# Mutating an antibody Fv against a thioredoxin family protein

The target is a thioredoxin family protein from Lactiplantibacillus plantarum.

Target sequence: MRQRLSKKTPAVLLFYQLGCRDCRQIAPQVLRSEFKNYFSQTLQIVNINTQKAENRRYLTQFKVTQTPTLIRYDHGQVTRYQGTNLTKIKHLLTEN

Starting Fv, numbered sequentially along each chain: VH: QITLKESGPTLVKPTQTLTLTCTVSGFSLTSNNVHWIRQPPGKALEWLGVIFYDDKKLYNAAFMSRLTITKDNSKNQVVLTMNNMDPVDTATYYCARQLDGDIALAYWGQGTLVTVSS VL: DIQMTQSPSSLSASVGDRVTITCKASQDIDDNLAWYQQKPGKAPKLLIYDASKRATGVPDRFSGSGYGTDFTFTISSLQPEDIATYFCQQYDLPPFTFGQGTKLEIK

A model of the two together, with the target as the first chain:
Amino acid sequence: MRQRLSKKTPAVLLFYQLGCRDCRQIAPQVLRSEFKNYFSQTLQIVNINTQKAENRRYLTQFKVTQTPTLIRYDHGQVTRYQGTNLTKIKHLLTEN
Amino acid sequence: QITLKESGPTLVKPTQTLTLTCTVSGFSLTSNNVHWIRQPPGKALEWLGVIFYDDKKLYNAAFMSRLTITKDNSKNQVVLTMNNMDPVDTATYYCARQLDGDIALAYWGQGTLVTVSS
Amino acid sequence: DIQMTQSPSSLSASVGDRVTITCKASQDIDDNLAWYQQKPGKAPKLLIYDASKRATGVPDRFSGSGYGTDFTFTISSLQPEDIATYFCQQYDLPPFTFGQGTKLEIK
């Protein structure tokens, strides 16, 4: 988390929880993007389980109230999306 | 200047094991992936597999029972081992590196023709 | 495995002609497609990546387009040095499969 927040490389924080139907619905697209990004060594995706106590401060810091929530840091710009639209999610998880 | 060069035997007998070495220059194997591809004479290219910067491997399922890819980061070498060679395995073998920030293969070795024949 | 169906398999054209080659993927691959040029006895050379982006040093006459399953590679004005075999490759899902190629000749 520390390196991604202070680094110039784009990063996405993906807030999720176990048992979340909407999180399960987007999981295949997230995995496809994670695999591609691993191959290309590009955009970093940080998965944040909102059910873990050590992550509670990030919910407050980033004002996350629903899962899944994606927050993209890209060269000083911050974009957020709450929802299950796969086209929007793929766009946020793709470096261009 | 980024270069890759394949080396190894050019003639192998059926059932023998092929070992090819890809020697790289101008980039680090600790931060780059290297792919192996082959091309049977007059036929399409076939992707064989990749070794990742972190030593993970991914093989084409059609070959994975007899294919091994390893590397030595300090020697700038990636090694392809293919067991139980057959005449249908006659091909030019290439190693290749991805374009920065993408999966497309921007840098290719010259290739080495391996003939499998009695 | 994702099959890449390339057409035509061979093509003759005159210098200055516009040349079009197509690839069709057996499933949606987004824009994860490259085009390569291969001359006899040489390794493939990357021309186009991500369906439409030219690699460094590739002349403007080469272009690509497409998204999903249908992709097109175009040479806007054929030159004598463009005699080669052209291949598409998908890199959406391993194994990263290639088309069978299009052999381009000059009349």
């Amino acid at each position: 988390m520390r390196q991604r927040l202070s680094k110039k490389t784009p990063a996405v924080l993906l807030f999720y929880q176990l048992g979340c139907r909407d999180c399960r619905q987007i999981a295949p697209q997230v995995l496809r993007s994670e695999f591609k990004n691993y191959f290309s060594q590009t955009l970093q995706i940080v998965n944040i389980n909102t059910q873990k106590a050590e992550n509670r401060r990030y919910l407050t810091q980033f004002k996350v109230t629903q899962t899944p929530t994606l927050i993209r840091y890209d060269h000083g710009q911050v974009t957020r999306y709450q929802g299950t639209n796969l086209t929007k999610i793929k766009h946020l998880l793709t470096e261009n | 200047q980024i270069t890759l060069k394949e080396s190894g035997p050019t003639l192998v007998k059926p059932t023998q094991t092929l070992t090819l070495t890809c020697t790289v220059s101008g980039f680090s194997l600790t931060s780059n992936n290297v792919h192996w591809i082959r091309q049977p004479p007059g036929k399409a290219l076939e992707w064989l597999g990749v070794i990742f910067y972190d030593d993970k491997k991914l093989y084409n399922a059609a070959f994975m029972s007899r294919l091994t890819i390893t590397k030595d980061n300090s020697k700038n070498q990636v090694v392809l081992t293919m067991n139980n060679m057959d005449p249908v395995d006659t091909a030019t073998y290439y190693c290749a590196r991805q374009l920065d920030g993408d999966i497309a293969l921007a840098y290719w070795g010259q290739g080495t023709l391996v003939t499998v024949s009695s | 495995d994702i099959q890449m169906t390339q057409s035509p398999s061979s093509l003759s054209a005159s210098v200055g002609d516009r040349v079009t080659i197509t690839c069709k993927a057996s499933q949606d691959i987004d824009d994860n497609l490259a085009w390569y040029q291969q001359k006899p006895g040489k390794a493939p050379k990357l021309l186009i990546y991500d369906a439409s982006k030219r690699a460094t040093g590739v002349p403007d006459r080469f272009s690509g387009s497409g998204y999903g399953t249908d992709f097109t590679f175009t040479i806007s004005s054929l030159q004598p040095e463009d005699i080669a075999t052209y291949f598409c490759q998908q890199y959406d899902l391993p194994p990263f499969t290639f088309g069978q190629g299009t052999k381009l000749e000059i009349k």

All structures and binding changes here are computed predictions, not laboratory observations.

## Step 1

Problem: What happens to affinity when heavy-chain I103W and light-chain I29Y enter the starting design, our first parent?

Solution: Predicted affinity falls sharply. In the parent, heavy-chain Ile103 in CDR-H3 rests against target Lys36 and Phe39, while light-chain Ile29 grazes target Arg32. The larger rings may crowd these sites, but the variant has no reliable pose to check.

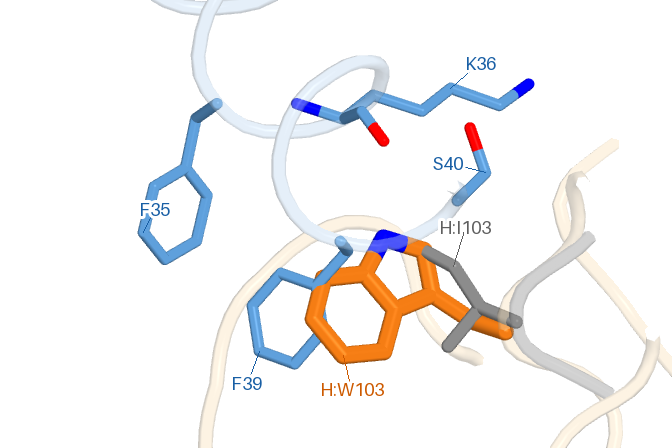
Heavy-chain I103W is laid onto the parent's pose, with the old side chain gray, the new one orange, and target Phe35, Lys36, Phe39 and Ser40 blue. Each close-up shows one of several predicted models, with close polar atoms joined by dashes; the text counts only contacts that most of the models share.

## Step 2

Problem: Is the heavy-chain V50S, K56W and G101H variant a stronger binder than the parent?

Solution: No, it is predicted to be much weaker. The parent's heavy-chain Val50 lies against target Phe39, Lys56 brushes target Tyr38, and Gly101 skims target Ser40 and Thr42. Serine may sacrifice a nonpolar contact, though the variant's placement is uncertain.

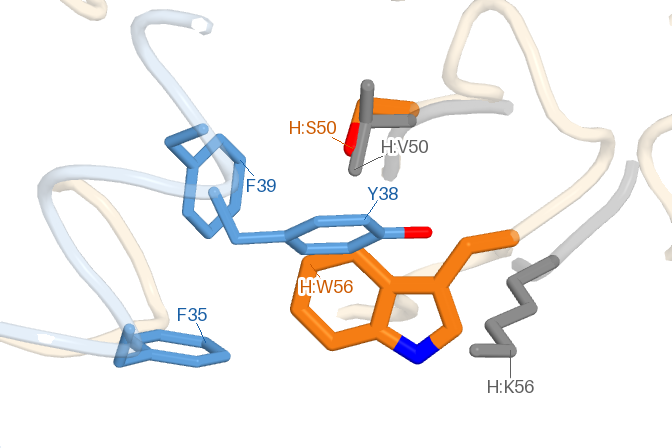
Heavy-chain K56W and V50S are overlaid on the parent's pose near target Phe35, Tyr38 and Phe39.

## Step 3

Problem: Does the heavy-chain Y53I, G101A and I103V variant gain or lose affinity?

Solution: It loses much of its predicted affinity, and no dependable pose emerges. Heavy-chain Tyr53 normally leans on target Tyr38 and Gln41, and Ile103 on target Lys36 and Phe39. Shrinking both may loosen the fit, but alanine's effect cannot be separated from theirs.

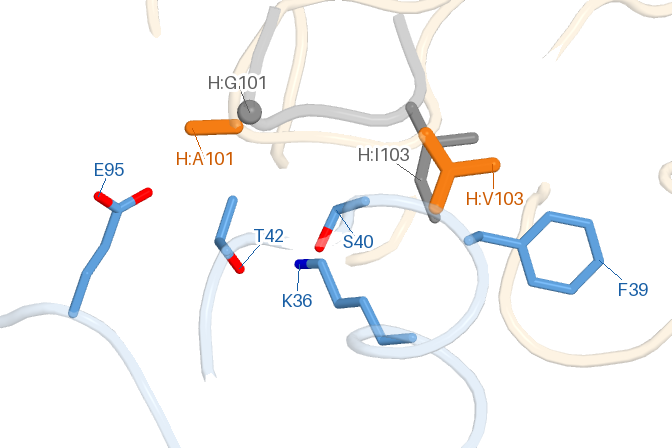
Heavy-chain I103V and G101A appear with target Lys36, Phe39, Ser40, Thr42 and Glu95.

## Step 4

Problem: How does affinity respond to heavy-chain D54M and Q98W?

Solution: Computed affinity drops steeply. Heavy-chain Asp54 hydrogen-bonds to target Tyr38 in the parent, and Gln98 to the backbone of target Phe39. The largely nonpolar replacements probably cannot reproduce these bonds, although their arrangement is unresolved.

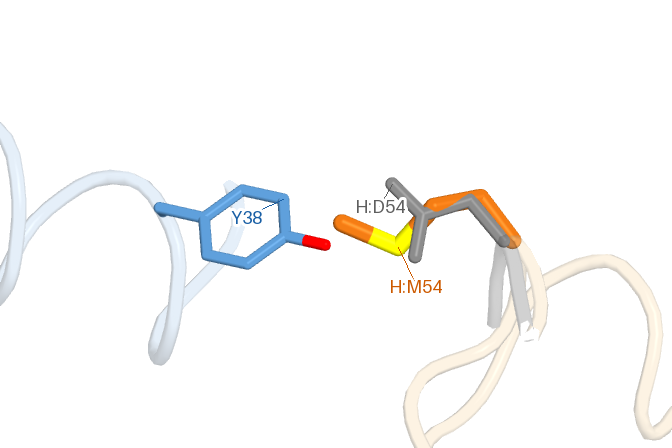
Heavy-chain D54M is superimposed on the parent's pose beside target Tyr38.

## Step 5

Problem: Do heavy-chain K56F and G101S with light-chain F96L make a stronger binder?

Solution: No, modelled binding is far weaker, without a trustworthy pose. Both heavy-chain positions make only glancing contact in the parent, whereas light-chain Phe96 in CDR-L3 meets target Phe39. These contacts do not identify the cause.

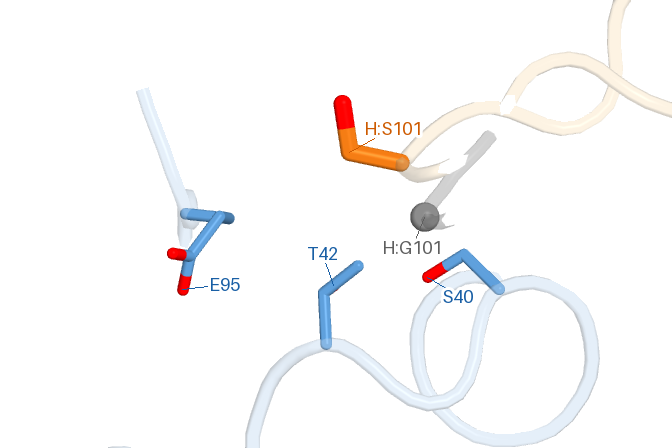
Heavy-chain G101S is shown with target Ser40, Thr42 and Glu95.

## Step 6

Problem: Is affinity gained or lost with heavy-chain N32Y and I103V?

Solution: Neither; predicted affinity is roughly conserved, and the parent stays. Heavy-chain Tyr32 grazes target Gln41, as the asparagine does. Heavy-chain Val103 keeps target Phe39 and trades Lys36 for Ser40. Valine seems tolerable here, suggesting that the loss in step 3 involves the other mutations.

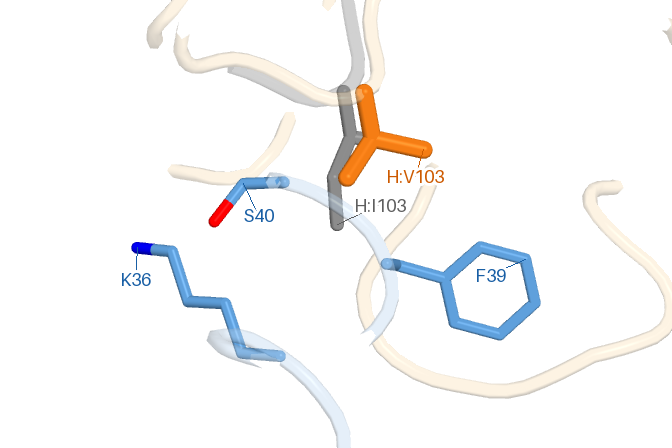
Heavy-chain I103V appears with target Lys36, Phe39 and Ser40.

## Step 7

Problem: What happens to affinity with heavy-chain N33S and light-chain F96D?

Solution: Predicted affinity holds about steady, so neither is kept. Heavy-chain Ser33 rests on target Phe39 instead of bonding to its backbone, and light-chain position 96 switches from target Phe39 to Phe35.

The pose shifts: heavy-chain Ser31 and Gln98 lose their hydrogen bonds and Val50 its packing, while heavy-chain Phe52, Leu58 and Ile103 reach target Phe35. This new packing may offset the losses.

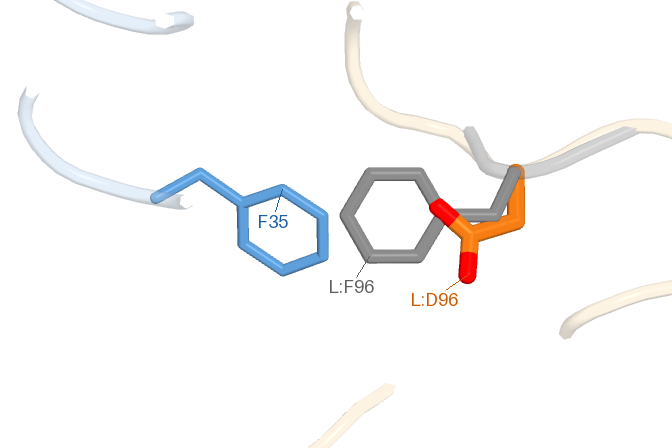
Light-chain F96D is shown beside target Phe35, with the parent laid onto the new pose.

## Step 8

Problem: Is the variant with heavy-chain G101K and light-chain L93G a stronger binder?

Solution: Yes, it is predicted to be stronger, and it becomes the parent. Where glycine offers no side chain, heavy-chain Lys101 lies along target Thr42 and Glu95, forming a salt bridge with the latter. Light-chain Gly93 newly brushes target Phe35, and heavy-chain Tyr53 leaves target Tyr38. Charge pairing is a plausible explanation, but neither mutation is tested alone.

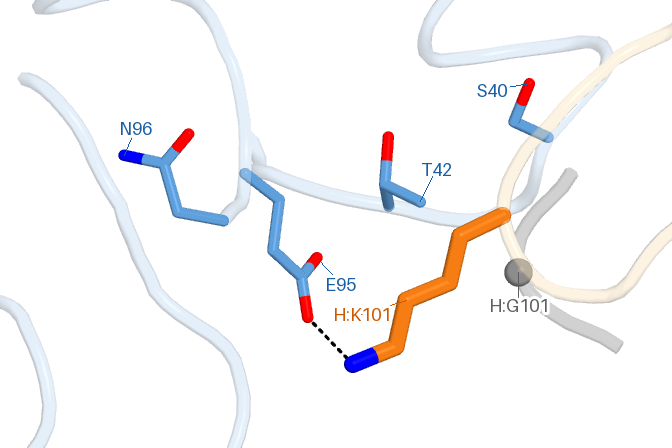
Heavy-chain G101K appears with target Ser40, Thr42, Glu95 and Asn96.

## Step 9

Problem: Does heavy-chain F52M with light-chain D50Y and F96V raise or lower affinity?

Solution: Computed affinity is far lower, with no credible pose. In the parent, heavy-chain Phe52 contacts target Tyr38 and Phe39, light-chain Phe96 contacts target Phe35 and Phe39, and light-chain Asp50 pairs with target Lys36. Tyrosine cannot supply that negative charge, which may contribute.

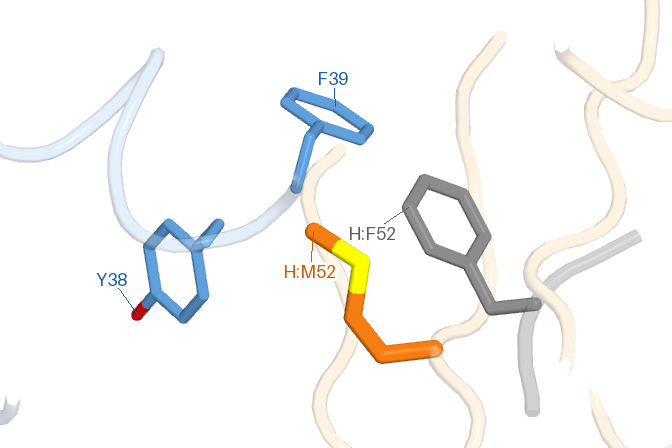
Heavy-chain F52M is drawn with target Tyr38 and Phe39.

## Step 10

Problem: What do heavy-chain S31I and F52Y with light-chain D30S do to affinity?

Solution: Predicted affinity plunges, and the binding mode becomes uncertain. The parent's light-chain Asp30 lies against target Arg32 and forms a salt bridge with target Lys90, which neutral serine cannot do. The heavy-chain mutations might also disturb Ser31's backbone bond to target Gln41 or Phe52's aromatic packing.

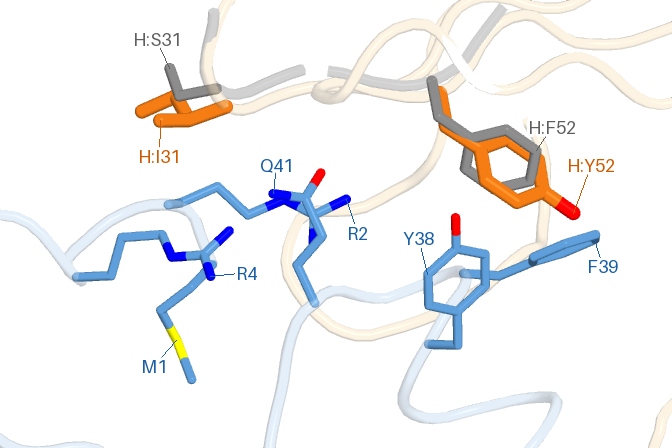
Heavy-chain F52Y and S31I appear with target residues including Tyr38, Phe39 and Gln41.

## Step 11

Problem: Do heavy-chain V50L and light-chain D31Y strengthen binding?

Solution: No, modelled binding is weaker. Heavy-chain Leu50 still meets target Phe39, but light-chain position 31 exchanges a salt bridge with target Lys90 for faint contact with target Lys36 and Thr94. That loss may outweigh heavy-chain Tyr53 regaining target Tyr38 and light-chain Tyr67 bonding to target Lys90.

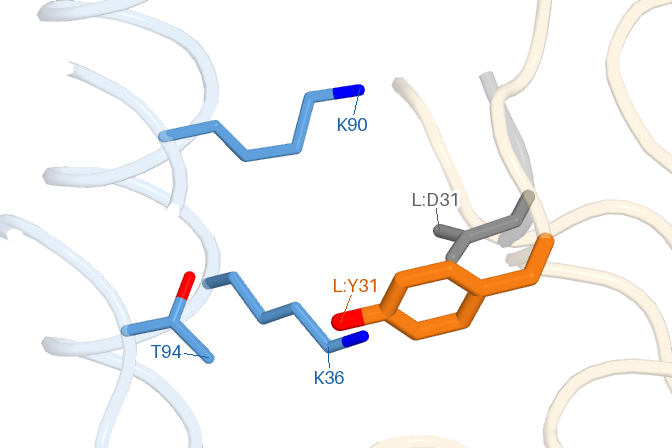
Light-chain D31Y is shown with target Lys36, Lys90 and Thr94.

## Step 12

Problem: Does the heavy-chain F52V, D100E and D102H variant gain or lose affinity?

Solution: It gains predicted affinity and becomes the parent. In the heavy chain, Val52 retains target Tyr38 and Phe39, and position 100 still makes no lasting contact. Heavy-chain His102 only skims target Ser40, giving up aspartate's backbone bond there and its salt bridge with target Lys36.

Light-chain Asp31 now pairs with that lysine, light-chain Tyr67 bonds to target Lys90, and heavy-chain Asp54 settles against target Tyr38. The benefit may come from this rearrangement, whichever mutation drives it.

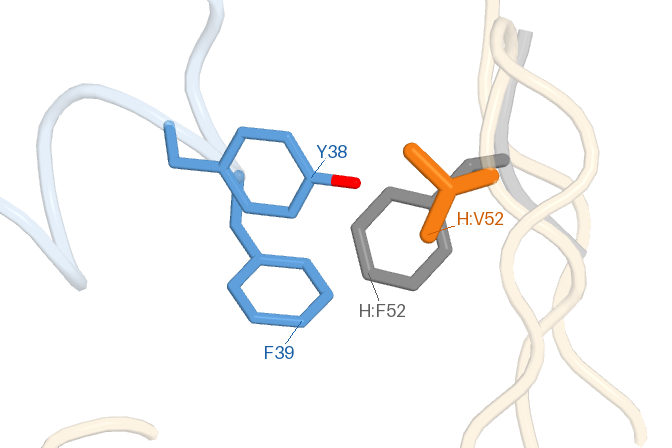
Heavy-chain F52V appears beside target Tyr38 and Phe39.

## Step 13

Problem: How does affinity change with heavy-chain I103E and light-chain D30W?

Solution: Predicted affinity falls. Heavy-chain Glu103 gains a salt bridge with target Lys36, but light-chain Asp31 loses its own. Light-chain Trp30 covers target Gln29, Arg32 and Lys90 without aspartate's bridges to the basic pair, and heavy-chain Lys101 loses its bridge to target Glu95. Added packing around target Phe35 and Phe39 apparently cannot compensate.

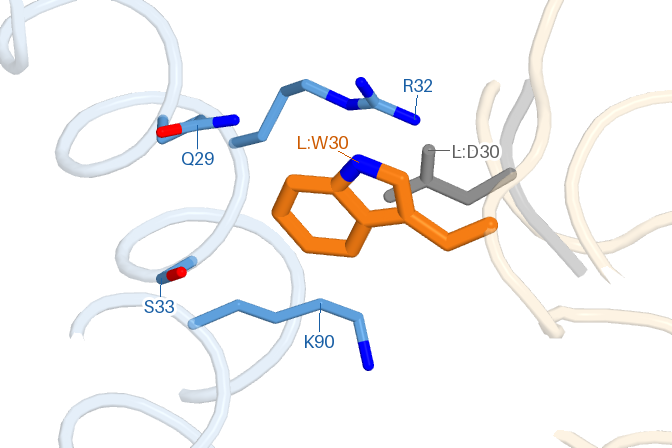
Light-chain D30W is drawn with target Gln29, Arg32, Ser33 and Lys90.

## Step 14

Problem: Is the variant with heavy-chain D54M and light-chain D30M a stronger binder?

Solution: No, it is expected to be much weaker and cannot be placed reliably. Methionine is a poor substitute for heavy-chain Asp54's hydrogen bond to target Tyr38, and cannot form light-chain Asp30's salt bridges with target Arg32 and Lys90. Either loss could matter.

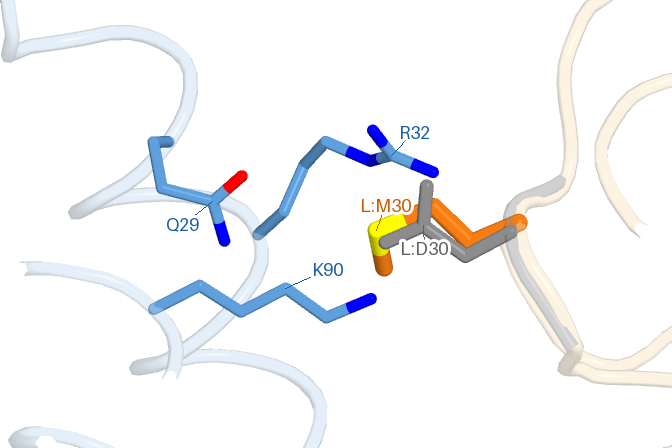
Light-chain D30M is laid onto the parent's pose near target Gln29, Arg32 and Lys90.

## Step 15

Problem: Is affinity gained or lost with heavy-chain V50Y and D54I?

Solution: Much computed affinity is lost, leaving no clear pose. Heavy-chain Val50 only grazes target Phe39 in this parent, yet tyrosine may be too large there. Isoleucine also removes heavy-chain Asp54's means of hydrogen-bonding to target Tyr38.

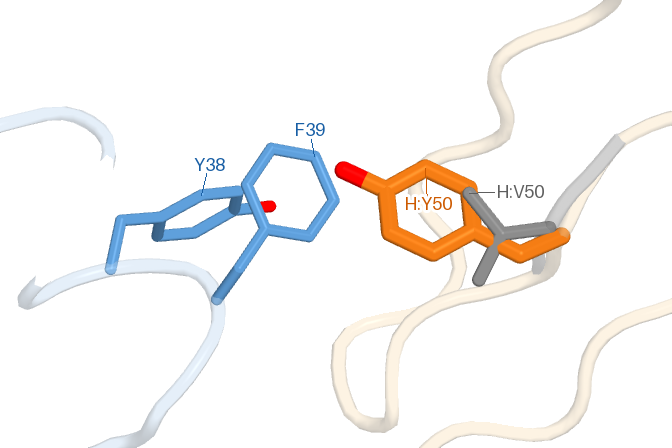
Heavy-chain V50Y is overlaid on the parent's pose beside target Tyr38 and Phe39.

## Step 16

Problem: What happens to affinity when heavy-chain V52Y joins light-chain N32D and P94I?

Solution: Predicted affinity falls sharply. The parent's heavy-chain Val52 fits against target Tyr38 and Phe39, light-chain Asn32 hydrogen-bonds to target Lys36, and light-chain Pro94 rests on target Phe35. Heavy-chain Tyr52 also features in step 10 and may fit poorly, but no reliable pose confirms this.

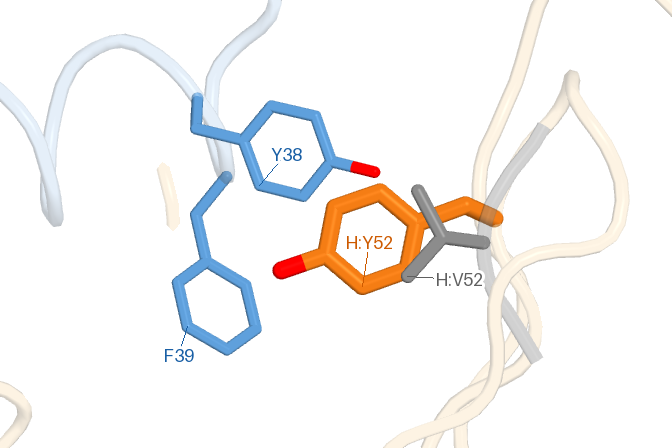
Heavy-chain V52Y is shown with target Tyr38 and Phe39.

## Step 17

Problem: Do heavy-chain S31N, V52R and Y53S make a stronger binder?

Solution: No, modelled binding is far weaker. In the heavy chain, Asn31 loses the backbone bond to target Gln41, while Ser53 bonds to that glutamine but gives up tyrosine's packing. Heavy-chain Arg52 bonds to the backbone of target Tyr38 and leaves target Phe39.

Heavy-chain Asp54 also loses its hold on target Tyr38, and light-chain Asp31 its bridge to target Lys36. The new bonds seem a poor exchange.

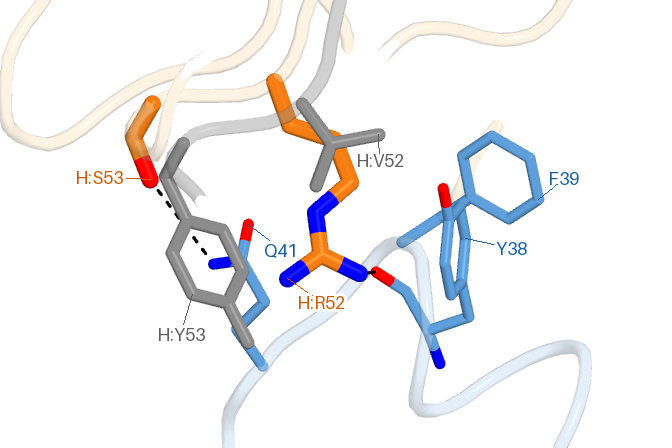
Heavy-chain V52R and Y53S appear with target Tyr38, Phe39 and Gln41.

## Step 18

Problem: Does the variant with heavy-chain S31A and light-chain P94S gain or lose affinity?

Solution: It gains predicted affinity and is kept. Heavy-chain Ala31 preserves the backbone bond to target Gln41, which needs no serine hydroxyl. Light-chain Ser94 touches target Phe35 more lightly than proline does, heavy-chain Leu58 picks up that ring, and light-chain Phe96 leaves target Phe39. These contacts do not clearly explain the gain.

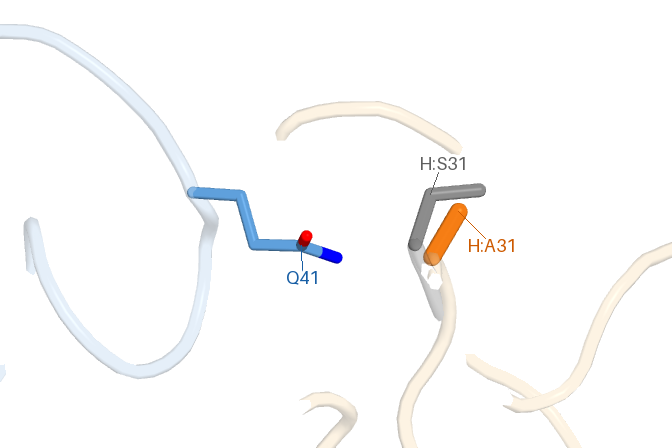
Heavy-chain S31A is drawn beside target Gln41.

## What this target wants from a binder

The best design carries heavy-chain S31A, F52V, D100E, G101K and D102H with light-chain L93G and P94S. It is predicted to bind far better than the start, through a confidently modelled interface.

Final sequence: VH: QITLKESGPTLVKPTQTLTLTCTVSGFSLTANNVHWIRQPPGKALEWLGVIVYDDKKLYNAAFMSRLTITKDNSKNQVVLTMNNMDPVDTATYYCARQLEKHIALAYWGQGTLVTVSS VL: DIQMTQSPSSLSASVGDRVTITCKASQDIDDNLAWYQQKPGKAPKLLIYDASKRATGVPDRFSGSGYGTDFTFTISSLQPEDIATYFCQQYDGSPFTFGQGTKLEIK

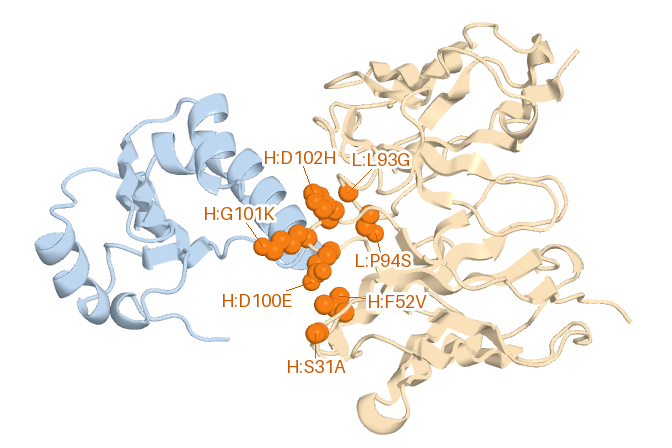
The final complex shows the target in pale blue, the binder in pale orange and the mutated side chains as orange spheres.

The predictions favor nonpolar side chains around target Phe35, Tyr38 and Phe39, supplied by heavy-chain Val50, Val52, Leu58 and Ile103 and light-chain Phe96. Heavy-chain hydrogen bonds border this patch: Asn33 and Gln98 to the backbone of target Phe39, Asp54 to target Tyr38, and the Ala31 backbone to target Gln41, where heavy-chain Tyr53 also rests.

They also favor complementary charge. Light-chain Asp30, Asp31 and Asp92 face the basic patch of target Arg32, Lys36 and Lys90, supported by hydrogen bonds from light-chain Asn32 and Tyr67. Heavy-chain Lys101 pairs with target Glu95.

They disfavor neutral replacements for heavy-chain Asp54 or light-chain Asp30 and Asp31, as well as tyrosine, methionine or arginine at heavy-chain position 52. Because every step combines mutations, each of these preferences remains an inference.